A protein surface that mixes oily and charged groups sets a binder two tasks: cover the hydrophobic side chains closely, and offer partners to any polar groups that lose their water. The site here, on a plasmid pRiA4b ORF-3 family protein from Morganellaceae, is such a surface, with a helix rich in phenylalanine and leucine beside an acidic loop. The binder is a nanobody, numbered sequentially along its chain rather than by an antibody scheme. All structures and outcomes here are computed predictions, and real binding may differ.

Target sequence: MPIYTVKAAIRDVSPMIWRRFRMKSDMSLGAFHFLLQFVFGWDNDHLHIFHIYGKDYDIYYEGRLSFYNDPWAVSLASFHFENRDKFTYEYDFYRHWLLDICIEAIESDSNKSTPLCLSGQG

Starting nanobody: QVQLQESGGGLVQPGGSLRLSCAASGSIRGLVIAGWYRQAPGKQREPVAISLGGESDAYAEPVKGRFTISRDNAQNKVYLQMNSLKPEDTAVYYCWLVDPGSPKPSWGQGTQVTVSS

A model of the two together, with the target as the first chain:
């Protein structure tokens, strides 16, 4: 499976707060949510939503409606991203922390350690 | 409800090692995501390590190469092997996990780790 290099940046914050990391493309949407929480130092105490290709994906199970398609079975690879494809992730609807997420590179699978934070600011 | 109990904390000299354990009990269907956070006095709680399933583990920069997260899904346990400990690793360490029926993490009570000469 391909390896993605991903940049996630908090929109409308100066100086910019962002993280760049490498991850396997077959990571589930559920696991990806927790990776985002981890790299930004959040502890999942607010609601969140992915917006991908015009659809919303709510990972929080208590609503049940969002995850009849088992979020642990929905992978990033299933969206068939290409280089420079983007989507968003919103966390904490009161403070409106909105992440712009970009697939910056797609590589052949290797023995590289993943997930691996490559760089970041803030 | 899932209940978490950490153990293995204590006082250790710089350069030493500790292994933390976290036992999950209650209405648990399995360990999907598990991790460790820590909180030093006067500081915000911060991530330390996360196991995302399979061999997808991530570490906070200050602990890379020194700490190793692992888990035993059959026994619903999560471990943190901490090597080459430094005074700045002094904190209360909290286990947390996500079980398939609930995406909201459960948190443990914490175990104190003190690294001092």
């Amino acid at each position: 499976m391909p390896i993605y290099t991903v940049k996630a940046a908090i929109r409308d914050v100066s100086p910019m707060i962002w993280r760049r990391f490498r991850m396997k493309s077959d990571m589930s949407l559920g696991a990806f949510h927790f990776l985002l929480q981890f790299v930004f130092g959040w502890d999942n105490d607010h609601l969140h939503i992915f917006h991908i290709y015009g659809k919303d994906y709510d990972i929080y199970y208590e609503g049940r409606l969002s995850f009849y398609n088992d979020p642990w079975a929905v992978s990033l690879a299933s969206f068939h991203f290409e280089n420079r494809d983007k989507f968003t992730y919103e966390y904490d609807f009161y403070r409106h922390w909105l992440l712009d997420i970009c697939i910056e590179a797609i590589e052949s699978d290797s023995n590289k350690s993943t997930p691996l934070c490559l760089s970041g600011q803030g | 409800q899932v209940q978490l109990q950490e153990s293995g904390g204590g006082l250790v000299q710089p350069g030493g090692s500790l292994r933390l354990s976290c036992a999950a009990s209650g209405s648990i269907r399995g360990l999907v995501i598990a991790g460790w956070y820590r909180q030093a006095p006067g500081k915000q709680r911060e991530p330390v390590a996360i196991s995302l399933g399979g061999e997808s583990d991530a570490y906070a920069e200050p602990v890379k190469g020194r700490f190793t997260i692992s888990r035993d899904n059959a026994q619903n346990k999560v471990y943190l092997q901490m090597n080459s400990l430094k005074p700045e690793d002094t904190a209360v360490y909290y286990c947390w996990l996500v079980d398939p029926g609930s995406p909201k993490p459960s948190w443990g009570q914490g175990t104190q780790v003190t690294v001092s000469s």

At the outset, the binder's CDR loops and framework surround target Phe34 and Phe38. At the acidic loop, binder Tyr37 hydrogen-bonds to the backbone of target Trp42, and binder Arg45 forms a salt bridge with target Asp43. Every swap is made in the binder, and each candidate is compared with the running best, initially the starting nanobody.

## Candidate 1

I50V and A58S alter CDR2, where Ile50 touches target Phe34 and Phe38, and Ala58 touches Phe38. P103F replaces a CDR3 proline lying against target Ile59, Tyr60 and Tyr61. The candidate ranks worse. The new ring reaches target Phe34 and Trp72, but the shorter Val50 loses Phe34, and Ser58 puts a hydroxyl beside Phe38. Poorer hydrophobic cover of the helix may be the cost.

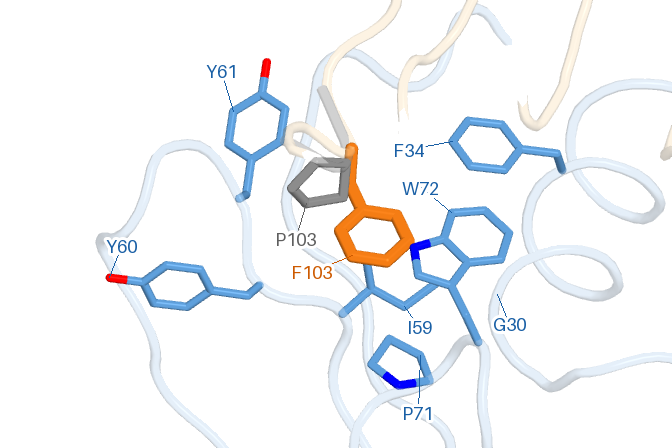
P103F near target Phe34, Tyr60 and Trp72, with the old side chain gray, the new one orange and target residues blue. Only one of the repeated predictions is pictured each time, with dashes for its possible hydrogen bonds; the text goes by what most predictions agree on, which may be fewer bonds.

## Candidate 2

I50R and L52F change two residues resting on the target helix, Leu52 against Ala31, Phe34 and Leu35. P100L changes a CDR3 proline with no steady contact. The calculation strongly disfavors the result and finds no reliable docking. Burying arginine's charge among phenylalanines is a plausible cause, though it is not tested alone.

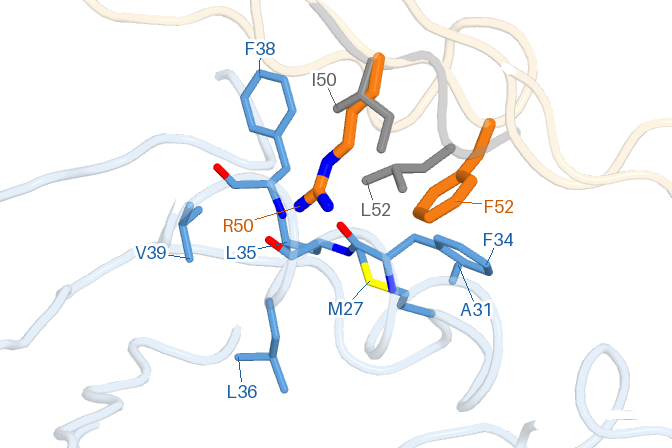
L52F and I50R laid onto the earlier pose, near target Phe34, Leu35 and Phe38.

## Candidate 3

I50Y puts a ring where isoleucine meets the two target phenylalanines. D57L and K104I replace charged residues that only graze the target, at Thr114 and Pro115 and at Asn44 respectively. This ranks far worse, with no dependable pose. Tyrosine may be too bulky for position 50.

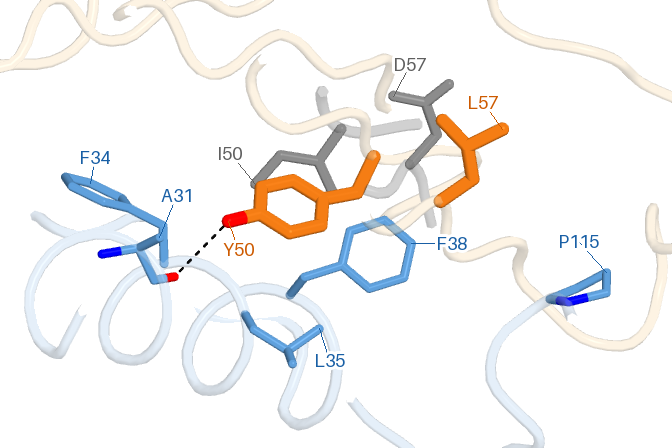
I50Y and D57L near target Phe34, Phe38 and Pro115.

## Candidate 4

Y59R changes a CDR2 residue that brushes target Phe38, and K104G removes the side chain near target Asn44. The pair is disfavored. Both positions remain marginal, but binder Pro103 loses target Ile59 and binder Trp107 loses target Asp43. Glycine's flexibility may loosen CDR3.

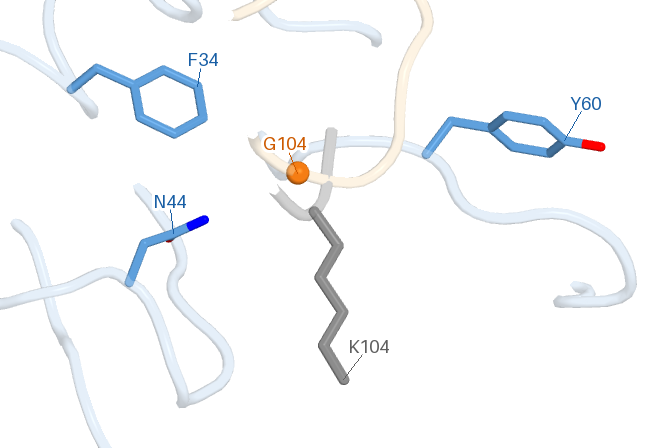
K104G near target Phe34, Asn44 and Tyr60.

## Candidate 5

L52F returns at the leucine on target Ala31, Phe34 and Leu35, now with D57P at the edge near Pro115. The ranking is essentially unchanged. Phe52 gives up target Phe34 and picks up Met27 and Pro115, apparently an even trade. L52F alone is therefore unlikely to explain candidate 2.

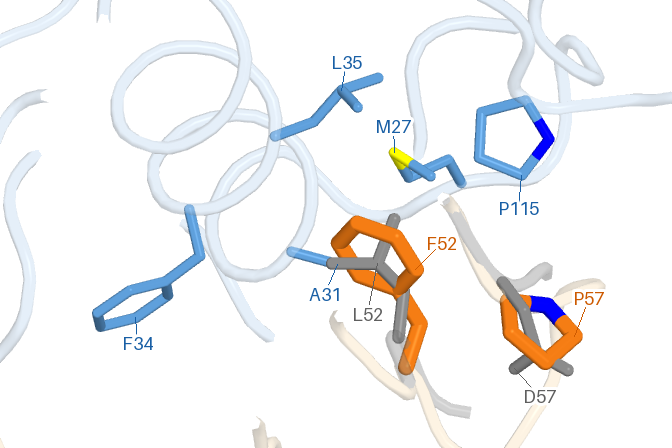
L52F and D57P near target Met27, Leu35 and Pro115.

## Candidate 6

V32E and I33V sit in CDR1. Both old residues touch target Trp72, and Ile33 also meets Ala31 and Phe34. The calculation favors this candidate, which becomes the running best. The new side chains keep the same partners, while binder Gly54 gains a backbone hydrogen bond to target Lys24 and CDR3 sheds some packing. The contacts give no clear explanation, though glutamate can rest its methylenes on a ring while its charge stays in water.

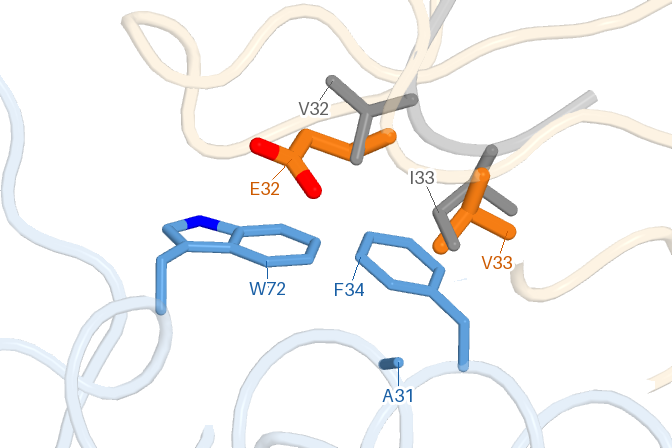
I33V and V32E near target Ala31, Phe34 and Trp72.

## Candidate 7

E32Q neutralizes the residue on target Trp72. L52P replaces a leucine now touching target Met27, Ala31, Leu35 and Pro115, and D57P alters the nearby edge. Together they rank worse. Gln32 leaves Trp72, Pro52 retains only Met27, and binder Gly54 loses its hydrogen bond. Contact is given up with nothing evident in return.

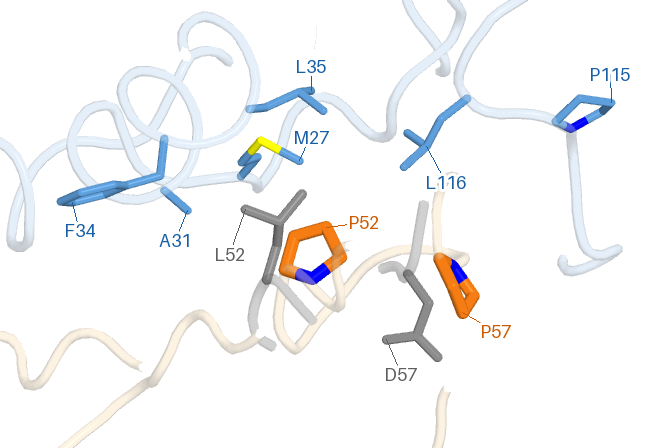
L52P and D57P near target Met27, Leu35 and Pro115.

## Candidate 8

L52P comes again, with P103M and P105R in CDR3. Pro103 touches target Tyr61 and hydrogen-bonds through its backbone to Asn44, while Pro105 lies on Phe34 and Asn44. The candidate ranks better, and all three swaps are carried forward.

Met103 spreads across target Gly30, Phe34, Ile59 and Trp72. Arg105 keeps Phe34, hydrogen-bonds to the backbone of target Asp43, and meets Asp45 with a backbone hydrogen bond and a salt bridge. Arginine suits this boundary, having a hydrocarbon stem for the ring and a positive tip for the acidic loop. Pro52 again touches only target Met27, so the gain probably comes from CDR3, though neither swap there is isolated.

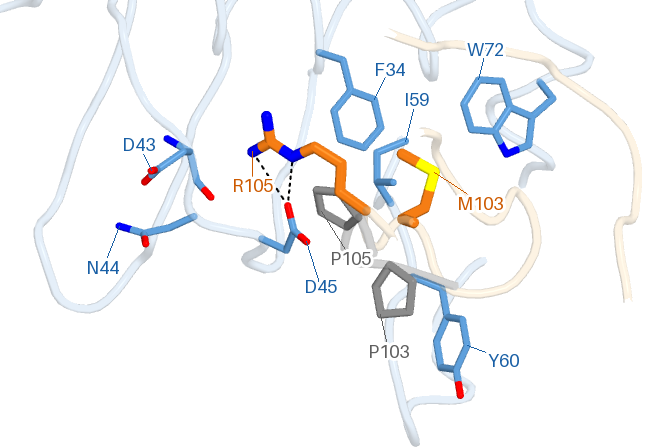
P103M and P105R near target Phe34, Asp43, Asp45 and Trp72.

## Candidate 9

V98M lengthens a CDR3 residue on target Phe34 and Trp72, and R105N replaces the arginine paired with target Asp45. The outcome is far worse, and no trustworthy complex emerges. Asparagine lacks arginine's reach and charge, and methionine may crowd the rings.

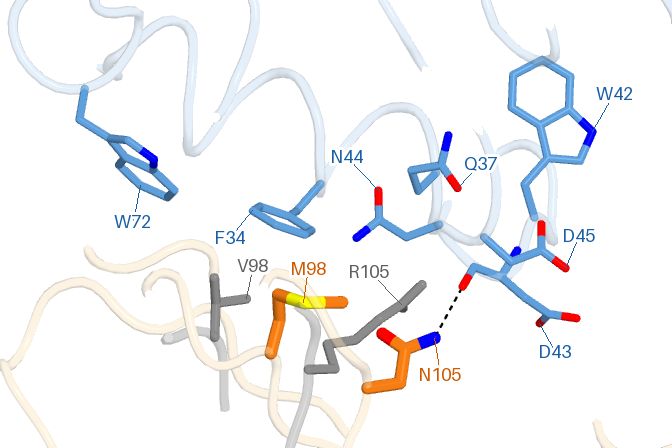
R105N and V98M near target Phe34, Asp45 and Trp72.

## Candidate 10

E32Y and P100L change two residues that rest on target Trp72, Pro100 now also hydrogen-bonding to it through the backbone. The calculation heavily disfavors the pair and cannot place the binder with confidence. Two bulkier groups may not fit around the same tryptophan.

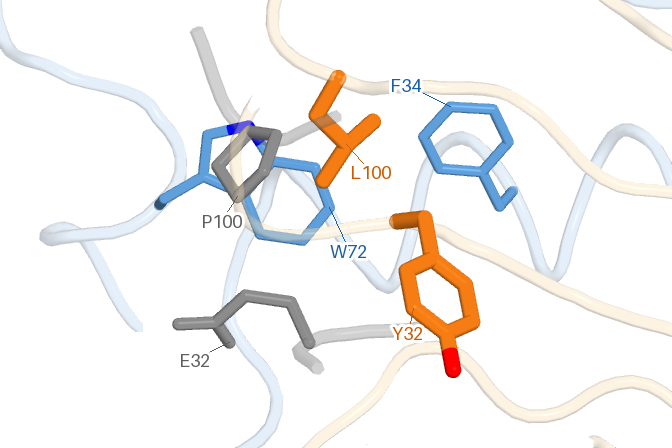
P100L and E32Y near target Phe34 and Trp72.

## Candidate 11

A58V enlarges a residue on target Phe38 and Leu116, and D99Q changes a CDR3 residue without a steady partner. The ranking holds level, so neither is kept. Val58 adds target Leu35, while the backbone hydrogen bond to target Trp72 passes from binder Pro100 to Ser102. Extra contact does not guarantee stronger predicted binding.

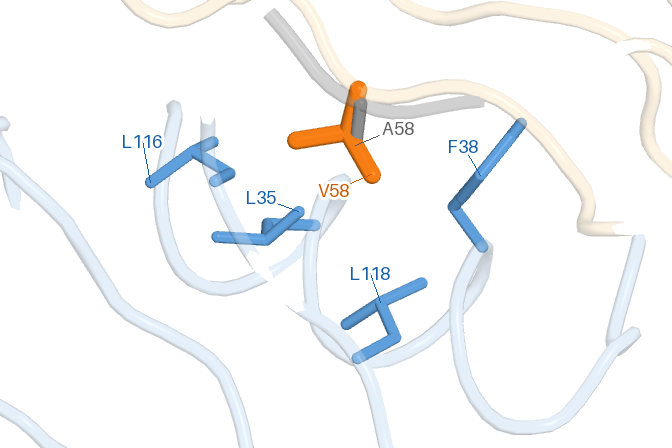
A58V near target Leu35, Phe38 and Leu116.

## Candidate 12

P52W replaces the proline on target Met27, and E55Q neutralizes a CDR2 residue against target Lys112. This candidate ranks much worse. Trp52 spreads along the helix and Gln55 makes new hydrogen bonds, but the pose shifts: binder Val33 leaves target Phe34, and binder Tyr37 loses its hold on target Trp42 and Asp43. The large indole probably levers the nanobody out of position.

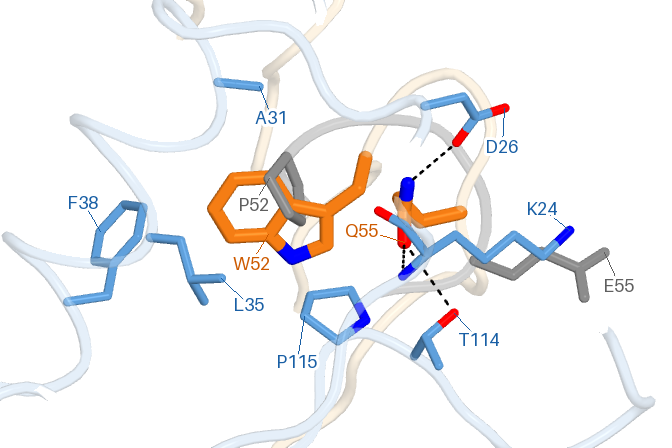
E55Q and P52W near target Lys24, Leu35, Phe38 and Pro115.

## Candidate 13

E55Q, at the residue on target Lys112, now comes with A34V, which alters a CDR1 residue lacking steady contact, and P100S, which replaces the proline on target Trp72. The trio is favored and becomes the running best. Gln55 hydrogen-bonds to the backbone of target Lys24 and lies against Met27. Its amide can donate a hydrogen bond, which glutamate's carboxylate cannot. Val34 stays off the target and Ser100 only skims Trp72, so Gln55 is the most visible contributor, though not a proven one.

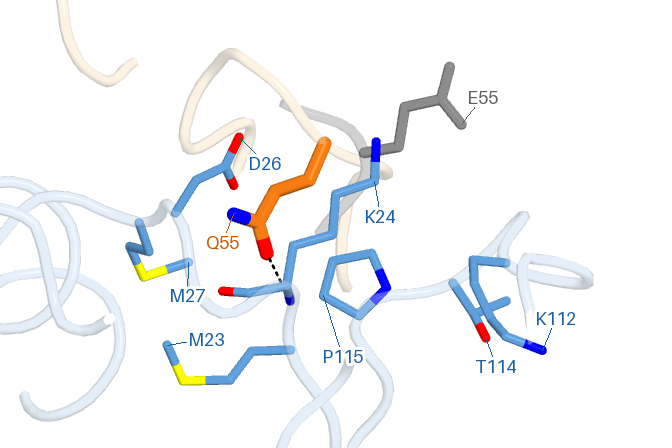
E55Q near target Lys24, Met27 and Lys112.

## Candidate 14

D57L and S100L put leucines at positions that lightly touch target Pro115 and Trp72, respectively. The calculation disfavors them. Leu100 packs against Trp72 and makes a backbone hydrogen bond to it, but Leu57 remains peripheral and binder Gln55 loses target Lys24 and Met27. That disturbance of CDR2 may outweigh the gain.

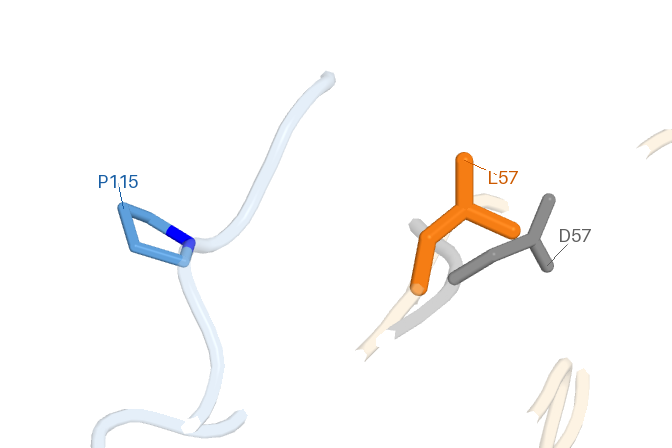
D57L near target Pro115.

## Candidate 15

G30R changes a CDR1 glycine with no steady contact, S56P a CDR2 serine hydrogen-bonded to the backbone of target Thr114, and K104R a lysine on target Asp45 and Tyr61. There is no real change in rank. Arg30 finds no partner, Pro56 loses the hydrogen bond, and Arg104 makes lighter contact. New hydrogen bonds from binder Gln55 to target Asp26 and binder Ser100 to target Trp72 may compensate.

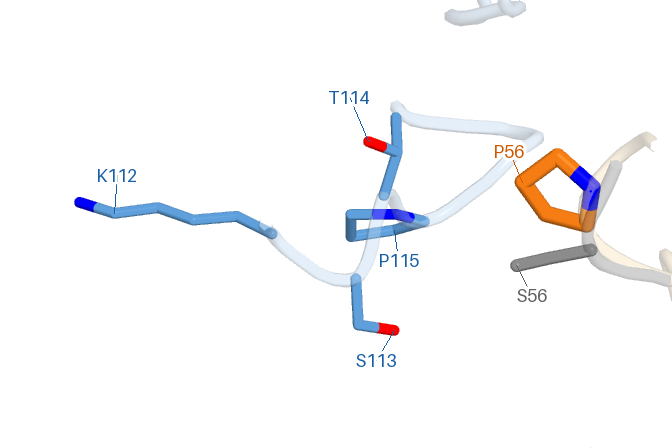
S56P near target Thr114 and Pro115.

## Candidate 16

S56P, D57P and A58V rewrite a stretch of CDR2, where Ser56 bonds to target Thr114, Asp57 grazes Pro115, and Ala58 grazes Phe38 and Pro115. The candidate ranks about the same. Pro56 moves to target Lys24, and Val58 settles on Leu35, Phe38 and Leu116. This edge seems to accept several arrangements.

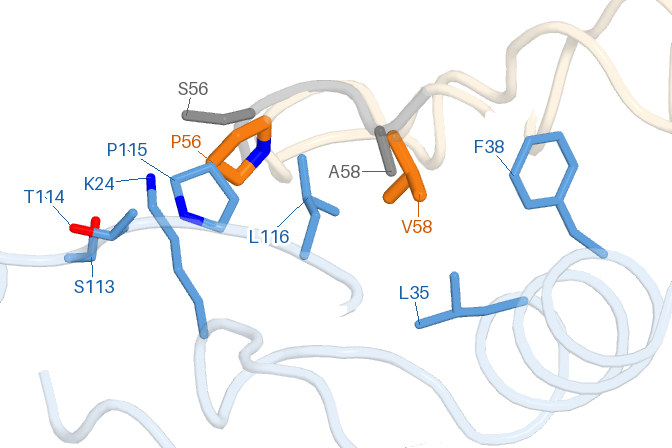
S56P and A58V near target Lys24, Phe38, Thr114 and Leu116.

## Candidate 17

E32Q, D99S and S100N surround target Trp72, which Glu32 rests on and the other two only brush. The calculation is indifferent. Gln32 keeps the contact this time, while Ser99 stays marginal and Asn100 drifts away. A negative charge at position 32 appears dispensable.

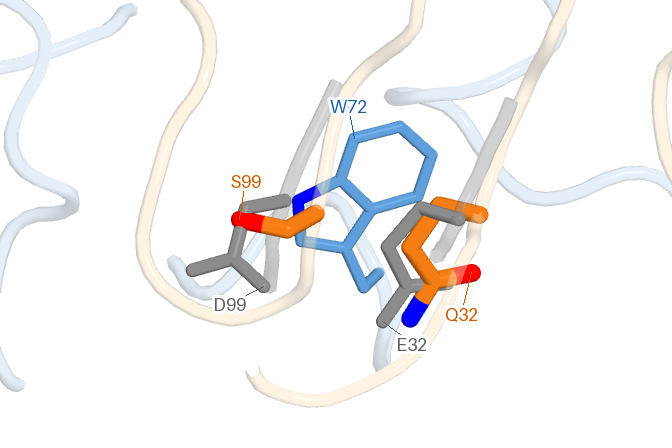
E32Q and D99S near target Trp72.

## Candidate 18

E32A trims the residue on target Trp72, D57A the one near target Pro115, and R105I replaces the arginine at the acidic loop. The rank falls steeply. Ile105 retains target Phe34 but none of the bonds to Asp43 and Asp45, and Ala32 loses Trp72. As in candidate 9, losing arginine's polar network is the likely major cost, although other swaps accompany it both times.

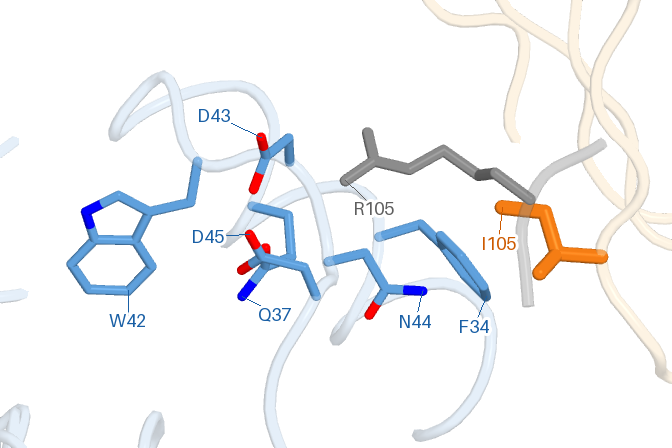
R105I near target Phe34, Asp43 and Asp45.

## Candidate 19

I50W, Q55W and A58F introduce large rings into CDR2. Ile50 lies on target Phe34, Leu35 and Phe38, Gln55 bonds to Lys24, and Ala58 grazes Phe38. The set is strongly disfavored, with no credible pose. Crowding against the helix is a reasonable guess.

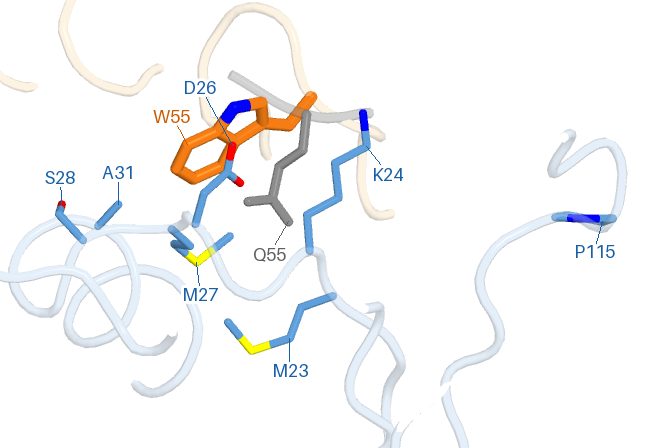
Q55W near target Lys24, Asp26 and Met27.

## What the target asks of a binder

The overall best is candidate 13, which ranks far better than the start and has a confidently predicted interface. It carries V32E, I33V, A34V, L52P, E55Q, P100S, P103M and P105R.

Final nanobody: QVQLQESGGGLVQPGGSLRLSCAASGSIRGLEVVGWYRQAPGKQREPVAISPGGQSDAYAEPVKGRFTISRDNAQNKVYLQMNSLKPEDTAVYYCWLVDSGSMKRSWGQGTQVTVSS

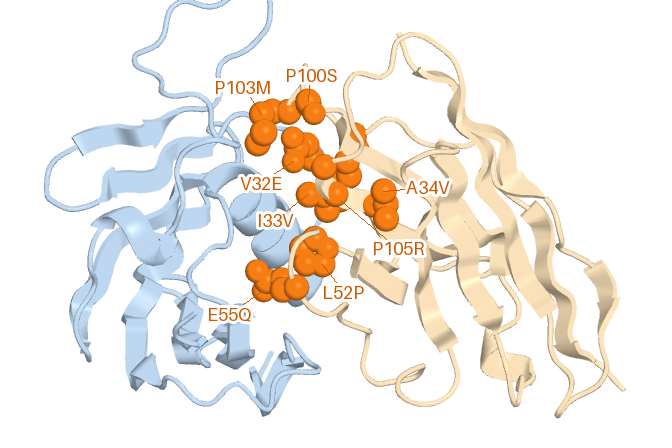
The final complex, with the target pale blue, the binder pale orange and side chains that differ from the start as orange spheres.

The predictions favor close hydrophobic cover of target Phe34, Phe38 and Trp72. Binder Val33, Pro47, Ile50, Trp96, Val98 and a flexible Met103 supply it, with glutamate or glutamine at position 32 alongside Trp72. Every candidate that replaces Ile50 ranks worse, albeit always with other swaps.

At the acidic loop, they favor positive charge and hydrogen-bond donors: binder Arg105 for target Asp43 and Asp45, supported by framework Arg45 and Tyr37. On the opposite edge, an amide at binder position 55 suits the backbone of target Lys24, while positions 56 to 58 tolerate some changes to proline or valine.

The predictions argue against charge or large rings at binder position 50, tryptophan at 52, leucine at 57 or 100, and shorter, uncharged replacements for Arg105. Added contacts appear useful only when the central packing and the bonds to the acidic loop stay in place.